Designing a minibinder against a MarR family regulator

How can a small protein grip a surface that is greasy in the middle and charged around the edge? Nonpolar side chains must fit closely enough to exclude water, while polar groups need partners to repay the cost of losing their own. That is the problem posed by this site on a bacterial MarR family EPS-associated transcriptional regulator. The structures and binding effects described here all come from calculation rather than experiment.

Target sequence: MSNQELEYRALKILEQRPNLTQRQLAEELGVSLGKTHYLVKSFIDVGWIKLDNFQRSDNKWGYMYLLTPMGLVEKAAITSRFLVRKKQEYTQLQKEIVQLQEEVYQQKHLK

Starting binder sequence: DPEAERPALEALRAVARHAERYPYTREDFSFIAAGFVRLLREAGLSPETRRRVLRRLRRLFRSIERRQRRR

Structure prediction before any mutation:
Amino acid sequence: MSNQELEYRALKILEQRPNLTQRQLAEELGVSLGKTHYLVKSFIDVGWIKLDNFQRSDNKWGYMYLLTPMGLVEKAAITSRFLVRKKQEYTQLQKEIVQLQEEVYQQKHLK
Amino acid sequence: DPEAERPALEALRAVARHAERYPYTREDFSFIAAGFVRLLREAGLSPETRRRVLRRLRRLFRSIERRQRRR
Repeated sequence: MSNQELEYRALKILEQRPNLTQRQLAEELGVSLGKTHYLVKSFIDVGWIKLDNFQRSDNKWGYMYLLTPMGLVEKAAITSRFLVRKKQEYTQLQKEIVQLQEEVYQQKHLK
Repeated sequence: DPEAERPALEALRAVARHAERYPYTREDFSFIAAGFVRLLREAGLSPETRRRVLRRLRRLFRSIERRQRRR
């Protein structure tokens, strides 16, 4: 998994579930807790997320990983690049399938 | 290409939802606008489509500002 793909998945999960623990996030991403901690710290350092301690309704310790406007736009940019790459891969696969179909046809009709 | 503009349209909806819980500053609006320009250019969208998305973003910003000024 590329680093950008990991960043995208983490930001998407946090956008949907901002009160997720780092352990839960690590499980969802399929990476170690240490890697997850580094990732979350880097997001905070670059300003893509921040901690918000105001999301408590009872006496539980609670904080949320809130996407900043910067993080939201960077997630969208990664999504757009990912889509472009996937479309290029799809187009290439279509070309390869056509070439294989022609080879199969020629094998059946070669004398 | 309708699929090429989909991430930008989803980003507009995401900004609208996000602004319900996050108070945007003028710096935030400027940052998002610059990010949309970059995103739309990288997606290879036509100039017409880029202008259309940016007009929607500008309307959204005005809506967010009005809501945030309410007490």

The site is mainly a helical face running from target Pro69 to Lys87, with neighbouring strands supplying Lys50, Leu66 and Leu67. Pro69, Met70, Leu72, Val73, Ala76 and Ala77 form its nonpolar middle, and Glu74, Arg81 and Lys87 add charge at the rim. The 71-residue binder meets it with two helices and the loop between them. Each mutant changes binder residues and is compared with the running best, initially the starting design.

1. Y24L/I32W is predicted to destabilize the complex severely. In the starting design, binder Tyr24 in the loop and Ile32 in the second helix both rest against target Pro69, and Ile32 also reaches Val73. The mutant cannot be placed reliably, so its contacts are unknown. A bulky indole may not fit where isoleucine sits, although the loss of the tyrosine ring could contribute.

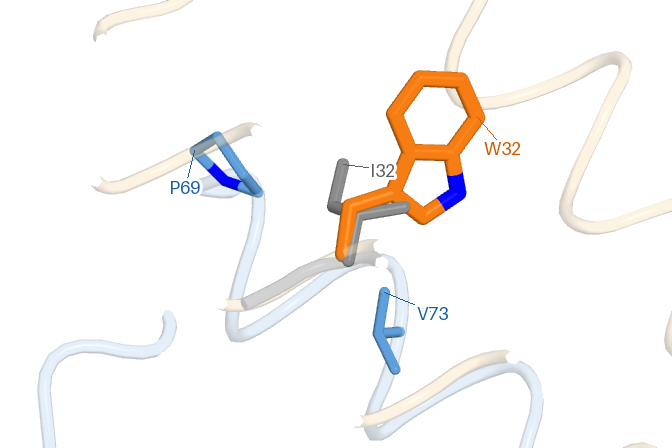
I32W near target Pro69 and Val73, with the mutant laid onto the earlier pose, the old side chain in gray, the new one in orange and target residues in blue. Each close-up shows one of several predicted models, with close polar atoms joined by dashes; the text follows the consensus of the predictions, so the two can differ.

2. A4L/P7I leaves the modelled interaction essentially unchanged. In the binder's first helix, Ala4 only grazes target Lys87, whereas Leu4 lies against Ser80, Leu83 and Val84. Ile7 keeps the proline's contacts with target Ser80 and Leu83 but gives up Thr79. Extra nonpolar contact at this end of the site brings no net gain, and the starting design stays.

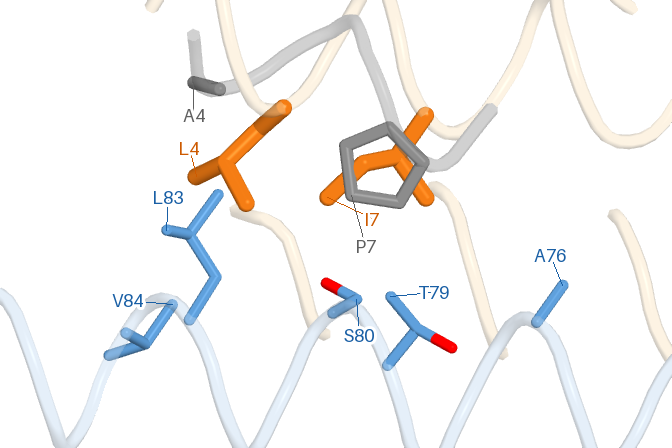
P7I and A4L beside target Ala76, Thr79, Ser80, Leu83 and Val84.

3. A4G/H18N underperforms in silico. Binder Asn18 preserves the histidine's hydrogen bond to the backbone of target Leu67 and its contact with Leu72, but no longer covers Thr68 and Pro69. Gly4 makes no lasting contact. Binder Arg17 gains a salt bridge to target Glu15, while binder Asp1 loses one to Lys87. Both the missing ring and glycine's poor helix propensity are plausible costs.

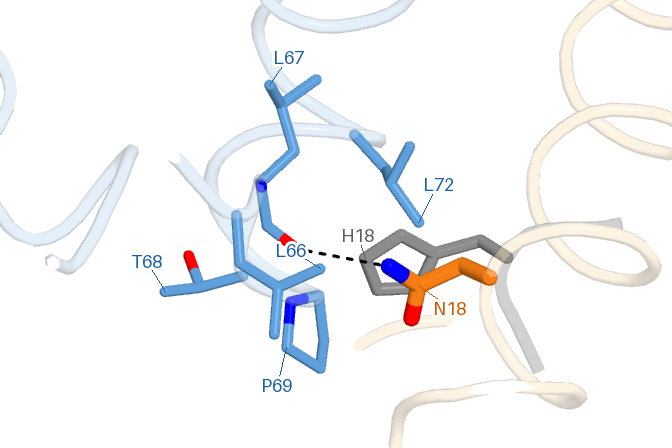
H18N with target Leu66, Leu67, Thr68, Pro69 and Leu72.

4. For R21W/D28I, the predicted effect is strongly negative. Binder Arg21 has no persistent target contact to lose, while Asp28, early in the second helix, touches target Pro69. No trustworthy arrangement emerges for the mutant, so contacts cannot explain the result. Replacing two charges with hydrophobic groups might disturb the binder's own structure around the loop.

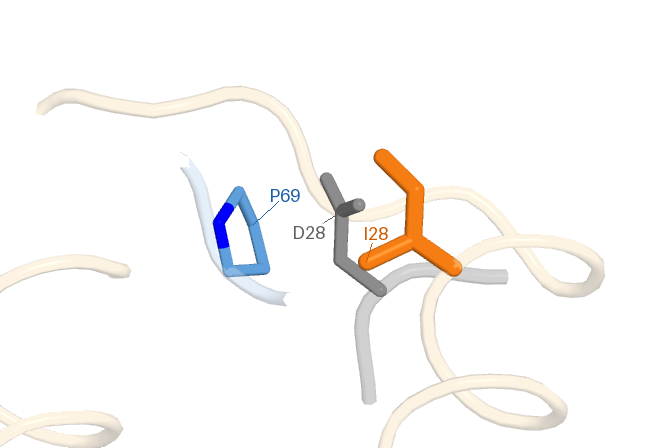
D28I next to target Pro69.

5. I32T/G35A is predicted to stabilize the complex and becomes the running best. Binder Thr32 retains contact with target Pro69, gives up Val73 and adds a hydrogen bond to the backbone of Met70. Where Gly35 hardly reaches target Val73, the methyl of Ala35 meets both Val73 and Glu74. Binder Leu39 also picks up Val73, though the Asp1 salt bridge is lost. Small side chains may let this helix seat closely, but the two mutations' shares cannot be separated.

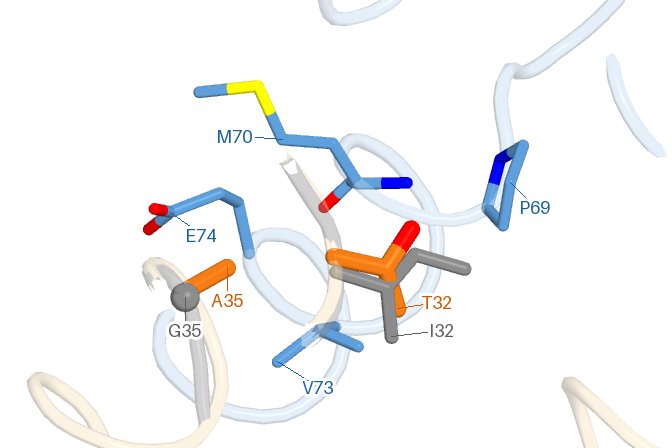
I32T and G35A with target Pro69, Met70, Val73 and Glu74, the old binder laid onto the new pose.

6. Y24I/A35G performs about as well in silico as the running best, which is kept. Binder Ile24 takes over the tyrosine's contact with target Pro69. Returning to Gly35 loosens the fit against target Val73 and Glu74, while binder His18 and Tyr22 gain contacts with Leu66 and Met64, respectively. The alanine methyl therefore seems dispensable, at least in this combination.

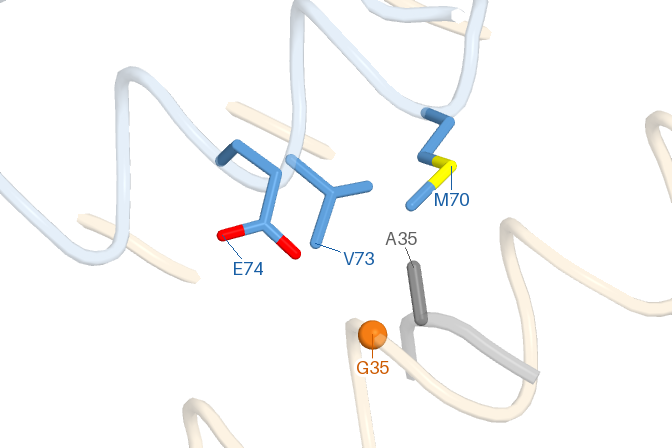
A35G facing target Met70, Val73 and Glu74.

7. With P7E/E42R, the modelled interaction gets much weaker. Binder Glu42, in the second helix, forms a salt bridge with target Arg81, and Arg42 replaces that attraction with two neighbouring positive charges. Glu7 still touches target Ser80 but brings a carboxylate to a largely uncharged patch. Binder His18 also loses its backbone hydrogen bond to target Leu67. Repulsion is a likely cause, possibly compounded by the cost of desolvating Glu7.

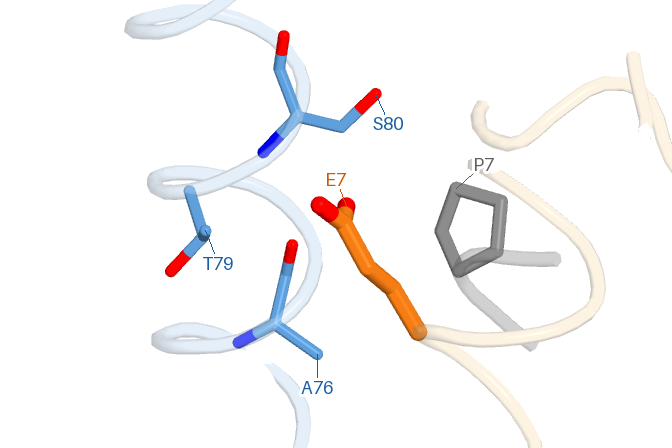
P7E near target Ala76, Thr79 and Ser80.

8. H18Y/L39F is expected to be a stronger binder, and both mutations are carried forward. Binder Tyr18 exchanges the histidine's contacts with target Leu67 and Leu72 for a hydrogen bond to Lys50 and packing against Leu66 and Pro69. In the second helix, Leu39 touches target Val73 and Ala77, whereas Phe39 spreads over Ala76, Ala77 and Ser80. Those short side chains plausibly leave room for a flat ring. Either mutation could drive the gain, which comes even though binder Thr32 loses its hydrogen bond.

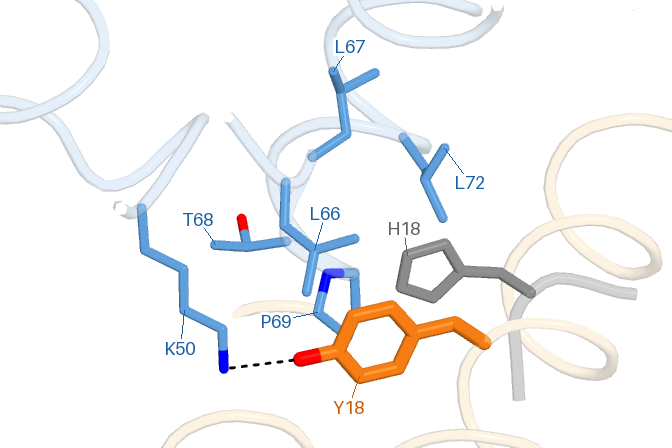
H18Y among target Lys50, Leu66, Leu67, Thr68, Pro69 and Leu72.

9. The predicted effect of E3H/Y24F is neutral, so neither mutation is kept. Near the binder's N-terminus, His3 trades the glutamate's salt bridge with target Lys87 for contact with Val84. Phe24 sits against target Pro69 as tyrosine does, and binder Thr32 recovers its hydrogen bond to the Met70 backbone. Neither the peripheral ion pair nor the tyrosine hydroxyl appears essential.

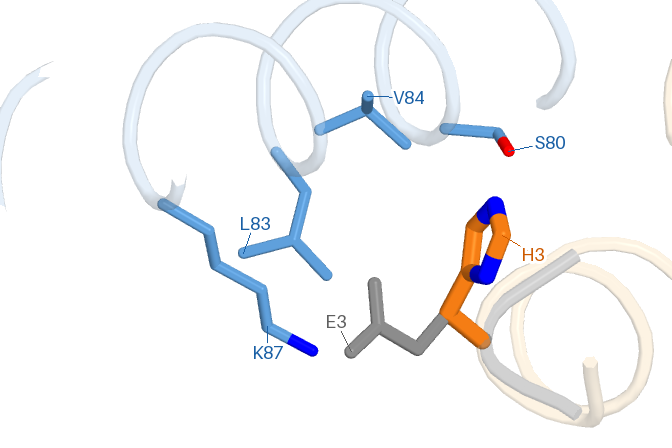
E3H beside target Ser80, Leu83, Val84 and Lys87.

10. P7H/Y22V underperforms by a wide margin in silico. Binder Tyr22 reaches from the loop to target Met64 and Leu66, but the shorter Val22 only brushes Lys50 and Leu66. His7 touches target Thr79 and Ser80, losing the proline's contact with Ala76. Uncovering the strands is a plausible penalty, and so is a polar ring at position 7, since glutamate there also belongs to a poorly ranked mutant.

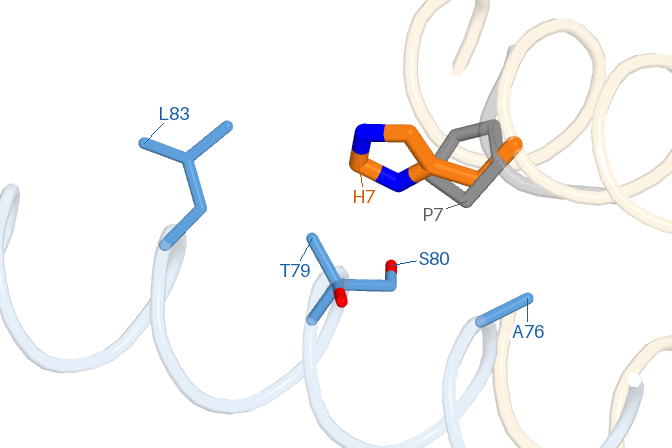
P7H with target Ala76, Thr79, Ser80 and Leu83.

11. A14R/T32V is expected to be a weaker binder. In the first helix, Arg14 keeps the alanine's contact with target Leu72 and forms a salt bridge with Glu15, but also approaches the positive Lys75. Val32 rests on target Pro69, which Thr32 only skims. Meanwhile, binder Glu3 loses target Lys87 and binder Pro7 loses Ala76. The new ion pair may fail to offset repulsion and a disturbed first helix.

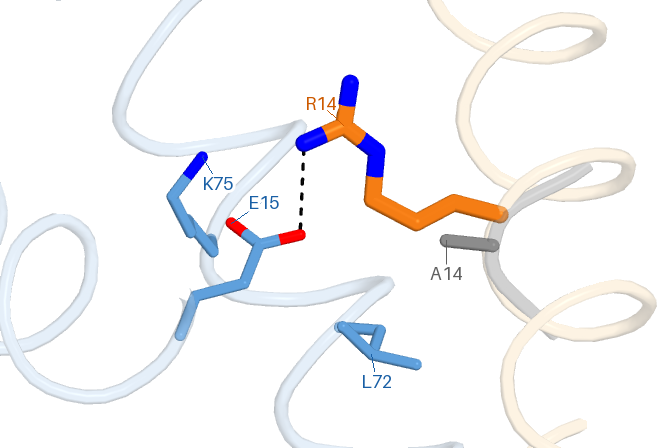
A14R near target Glu15, Leu72 and Lys75.

12. Y24V/T32V is predicted neither to stabilize nor to destabilize the complex, and the running best stands. Binder Val24 falls out of regular contact with target Pro69, while Val32 fits against Pro69 and Val73 more closely than threonine does. These changes could cancel. Still, tolerance of Val32 here suggests that the threonine hydroxyl is optional and points toward Arg14 as the liability in mutant 11.

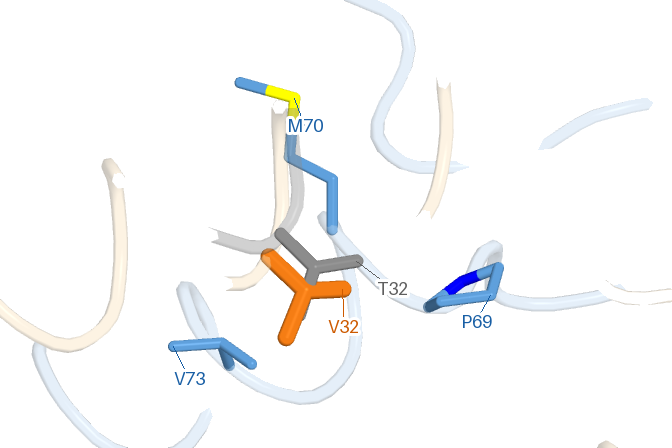
T32V against target Pro69, Met70 and Val73.

13. A14V/F39Y makes the modelled interaction far weaker. The binder shifts, and its Tyr39 touches target Thr79 in place of the Ala76, Ala77 and Ser80 patch covered by phenylalanine. Val14 contacts target Glu15 and Leu67 as well as Leu72, while the salt bridge from binder Glu3 to Lys87 disappears. The added hydroxyl may be hard to bury, or the branched valine may push the first helix out of position.

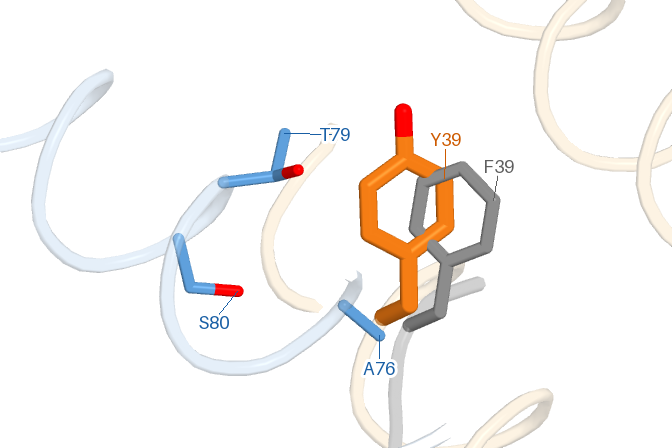
F39Y with target Ala76, Thr79 and Ser80, the old binder laid onto the new pose.

14. V15I/Y24I is expected to bind much like the running best and is not adopted. In the first helix, binder Ile15 adds target Leu72 to the valine's contact with Pro69, and Ile24 maintains the loop's contact with Pro69. Binder Thr32 regains its hydrogen bond, while binder Asp28 leaves Pro69. These hydrophobic exchanges seem to redistribute packing without improving it.

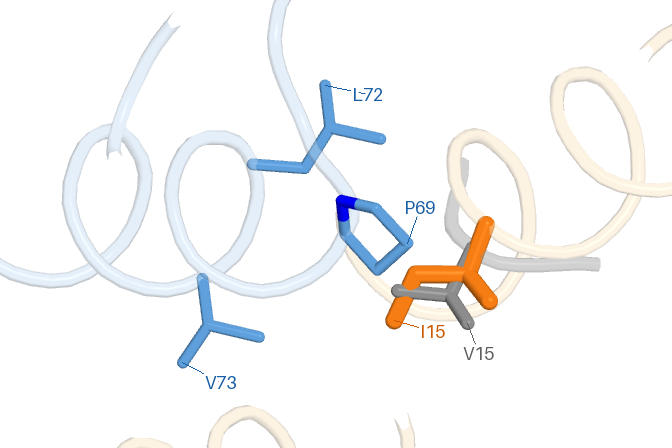
V15I beside target Pro69, Leu72 and Val73.

15. P7I/F31Q outperforms in silico and becomes the running best. Binder Ile7 adds target Thr79 to the proline's contacts with Ala76 and Ser80, and Gln31 touches target Met70 as phenylalanine does. Binder Asp1 regains its salt bridge to target Lys87. Isoleucine may improve the fit and regularize the first helix, while glutamine may suit a partly exposed position. P7I brings no gain in mutant 2, with a different partner and background, so it cannot take sole credit.

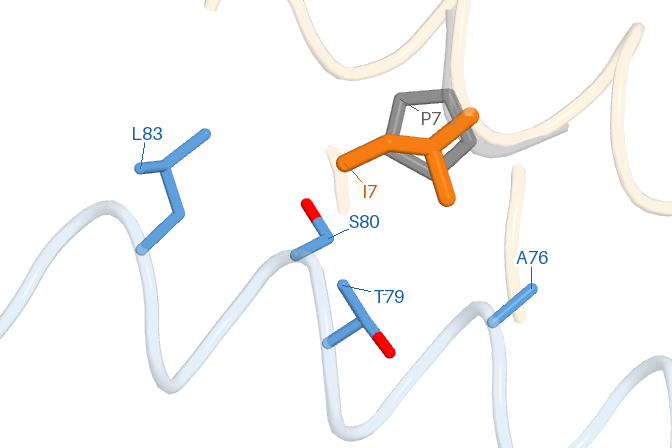
P7I against target Ala76, Thr79, Ser80 and Leu83.

16. For V15T/Y24R, the predicted effect is large and negative. Binder Thr15 only skims target Pro69 and Leu72, losing the valine's firm contact with Leu72. Arg24 abandons target Pro69 for a salt bridge with Asp52 and a backbone hydrogen bond to Lys50. The binder shifts, and its Tyr18 loses the hydrogen bond to Lys50. The new polar interactions apparently cannot make up for the disrupted fit around the nonpolar middle.

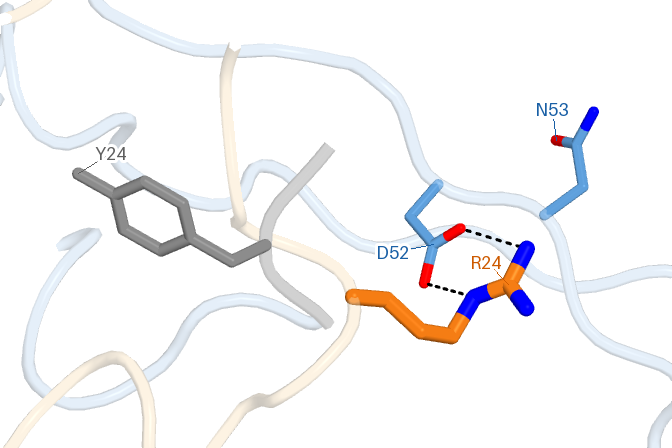
Y24R near target Asp52 and Asn53, the old binder laid onto the new pose.

17. A14N/F39A is predicted to destabilize the complex. Binder Ala39 scarcely reaches target Ala77, leaving the patch beneath the phenylalanine largely uncovered. Asn14 retains contact with target Leu72 but puts a polar amide against a hydrocarbon. The missing ring is the more visible loss, although every replacement of Ala14 also occurs in a mutant that ranks lower.

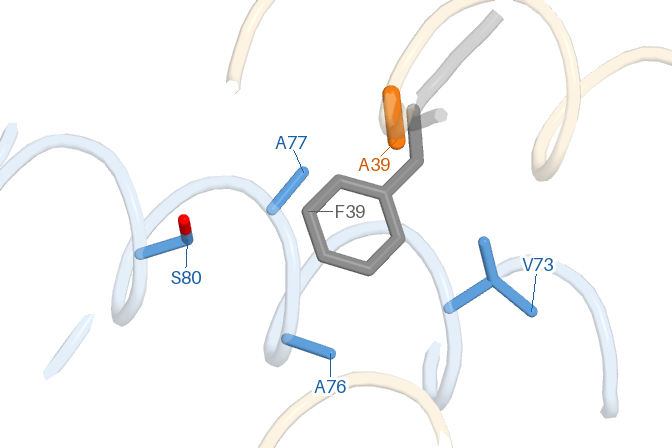
F39A opposite target Val73, Ala76, Ala77 and Ser80.

18. With A4L/E42Q, the modelled interaction holds steady, and the running best is retained. Binder Leu4 makes fuller contact with target Ser80 than alanine does, again without net benefit. Gln42 replaces the salt bridge to target Arg81 with a hydrogen bond. Set beside mutant 7, this suggests that a neutral acceptor can serve here, whereas a positive charge is unwelcome.

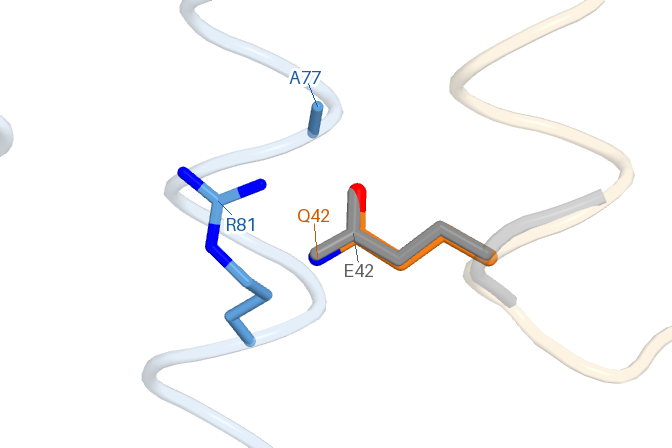
E42Q with target Ala77 and Arg81.

19. Y24F/F36W has no appreciable predicted effect and is not carried forward. Binder Phe24 preserves the contact with target Pro69, and Trp36, in the second helix, meets Val73 just as phenylalanine does. Binder Thr32 recovers its backbone hydrogen bond to target Met70, while binder Phe39 loses Ser80. The larger ring seems to fit without reaching any new partner.

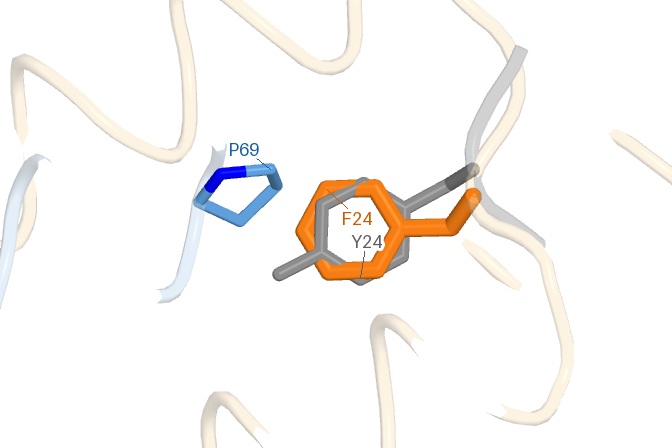
Y24F next to target Pro69.

The overall best is mutant 15, which carries P7I/H18Y/F31Q/I32T/G35A/L39F. Its interface is modelled with confidence, and it is expected to be a much stronger binder than the starting design.

Final binder sequence: DPEAERIALEALRAVARYAERYPYTREDFSQTAAAFVRFLREAGLSPETRRRVLRRLRRLFRSIERRQRRR

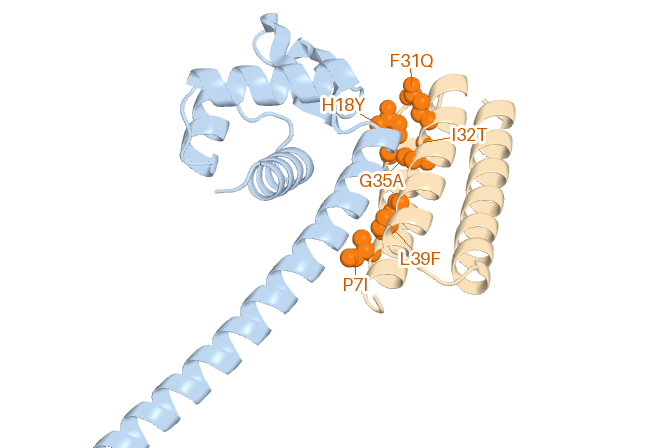
The whole final complex, with the target in pale blue, the binder in pale orange and the side chains that differ from the start as orange spheres.

What does this target want? Since the mutations come in pairs, preferences at single positions remain inferences. The predictions favor a nonpolar core with two well-placed binder rings: Phe39 over target Ala76, Ala77 and Ser80, and Tyr18 against Leu66 and Pro69, hydrogen bonded to Lys50. In the binder's first helix, they favor Ile7 along target Ala76, Thr79 and Ser80, with a small Ala14 and an aliphatic residue at 15 against Leu72.

In the binder's loop, the predictions favor keeping Tyr22 on the target strands, while position 24 accepts several hydrophobic side chains near target Pro69. The second helix suits threonine or valine at 32, a small residue at 35, an aromatic ring at 36 against target Val73, and glutamine at 31 beside Met70. At the rim, binder Arg38 pairs with target Glu74, Asp1 and Glu3 pair with Lys87, and position 42 offers Arg81 an acid or an amide.

The predictions argue against tryptophan at binder position 32, positive charge at 24 or 42, polar groups at 7 or 15, larger residues at 14, and shrinking the rings at 18, 22 or 39. Tyrosine at 39 and the hydrophobic pair R21W/D28I are also best avoided. Above all, they favor preserving the fit over the nonpolar middle, even when a new salt bridge is available at the edge.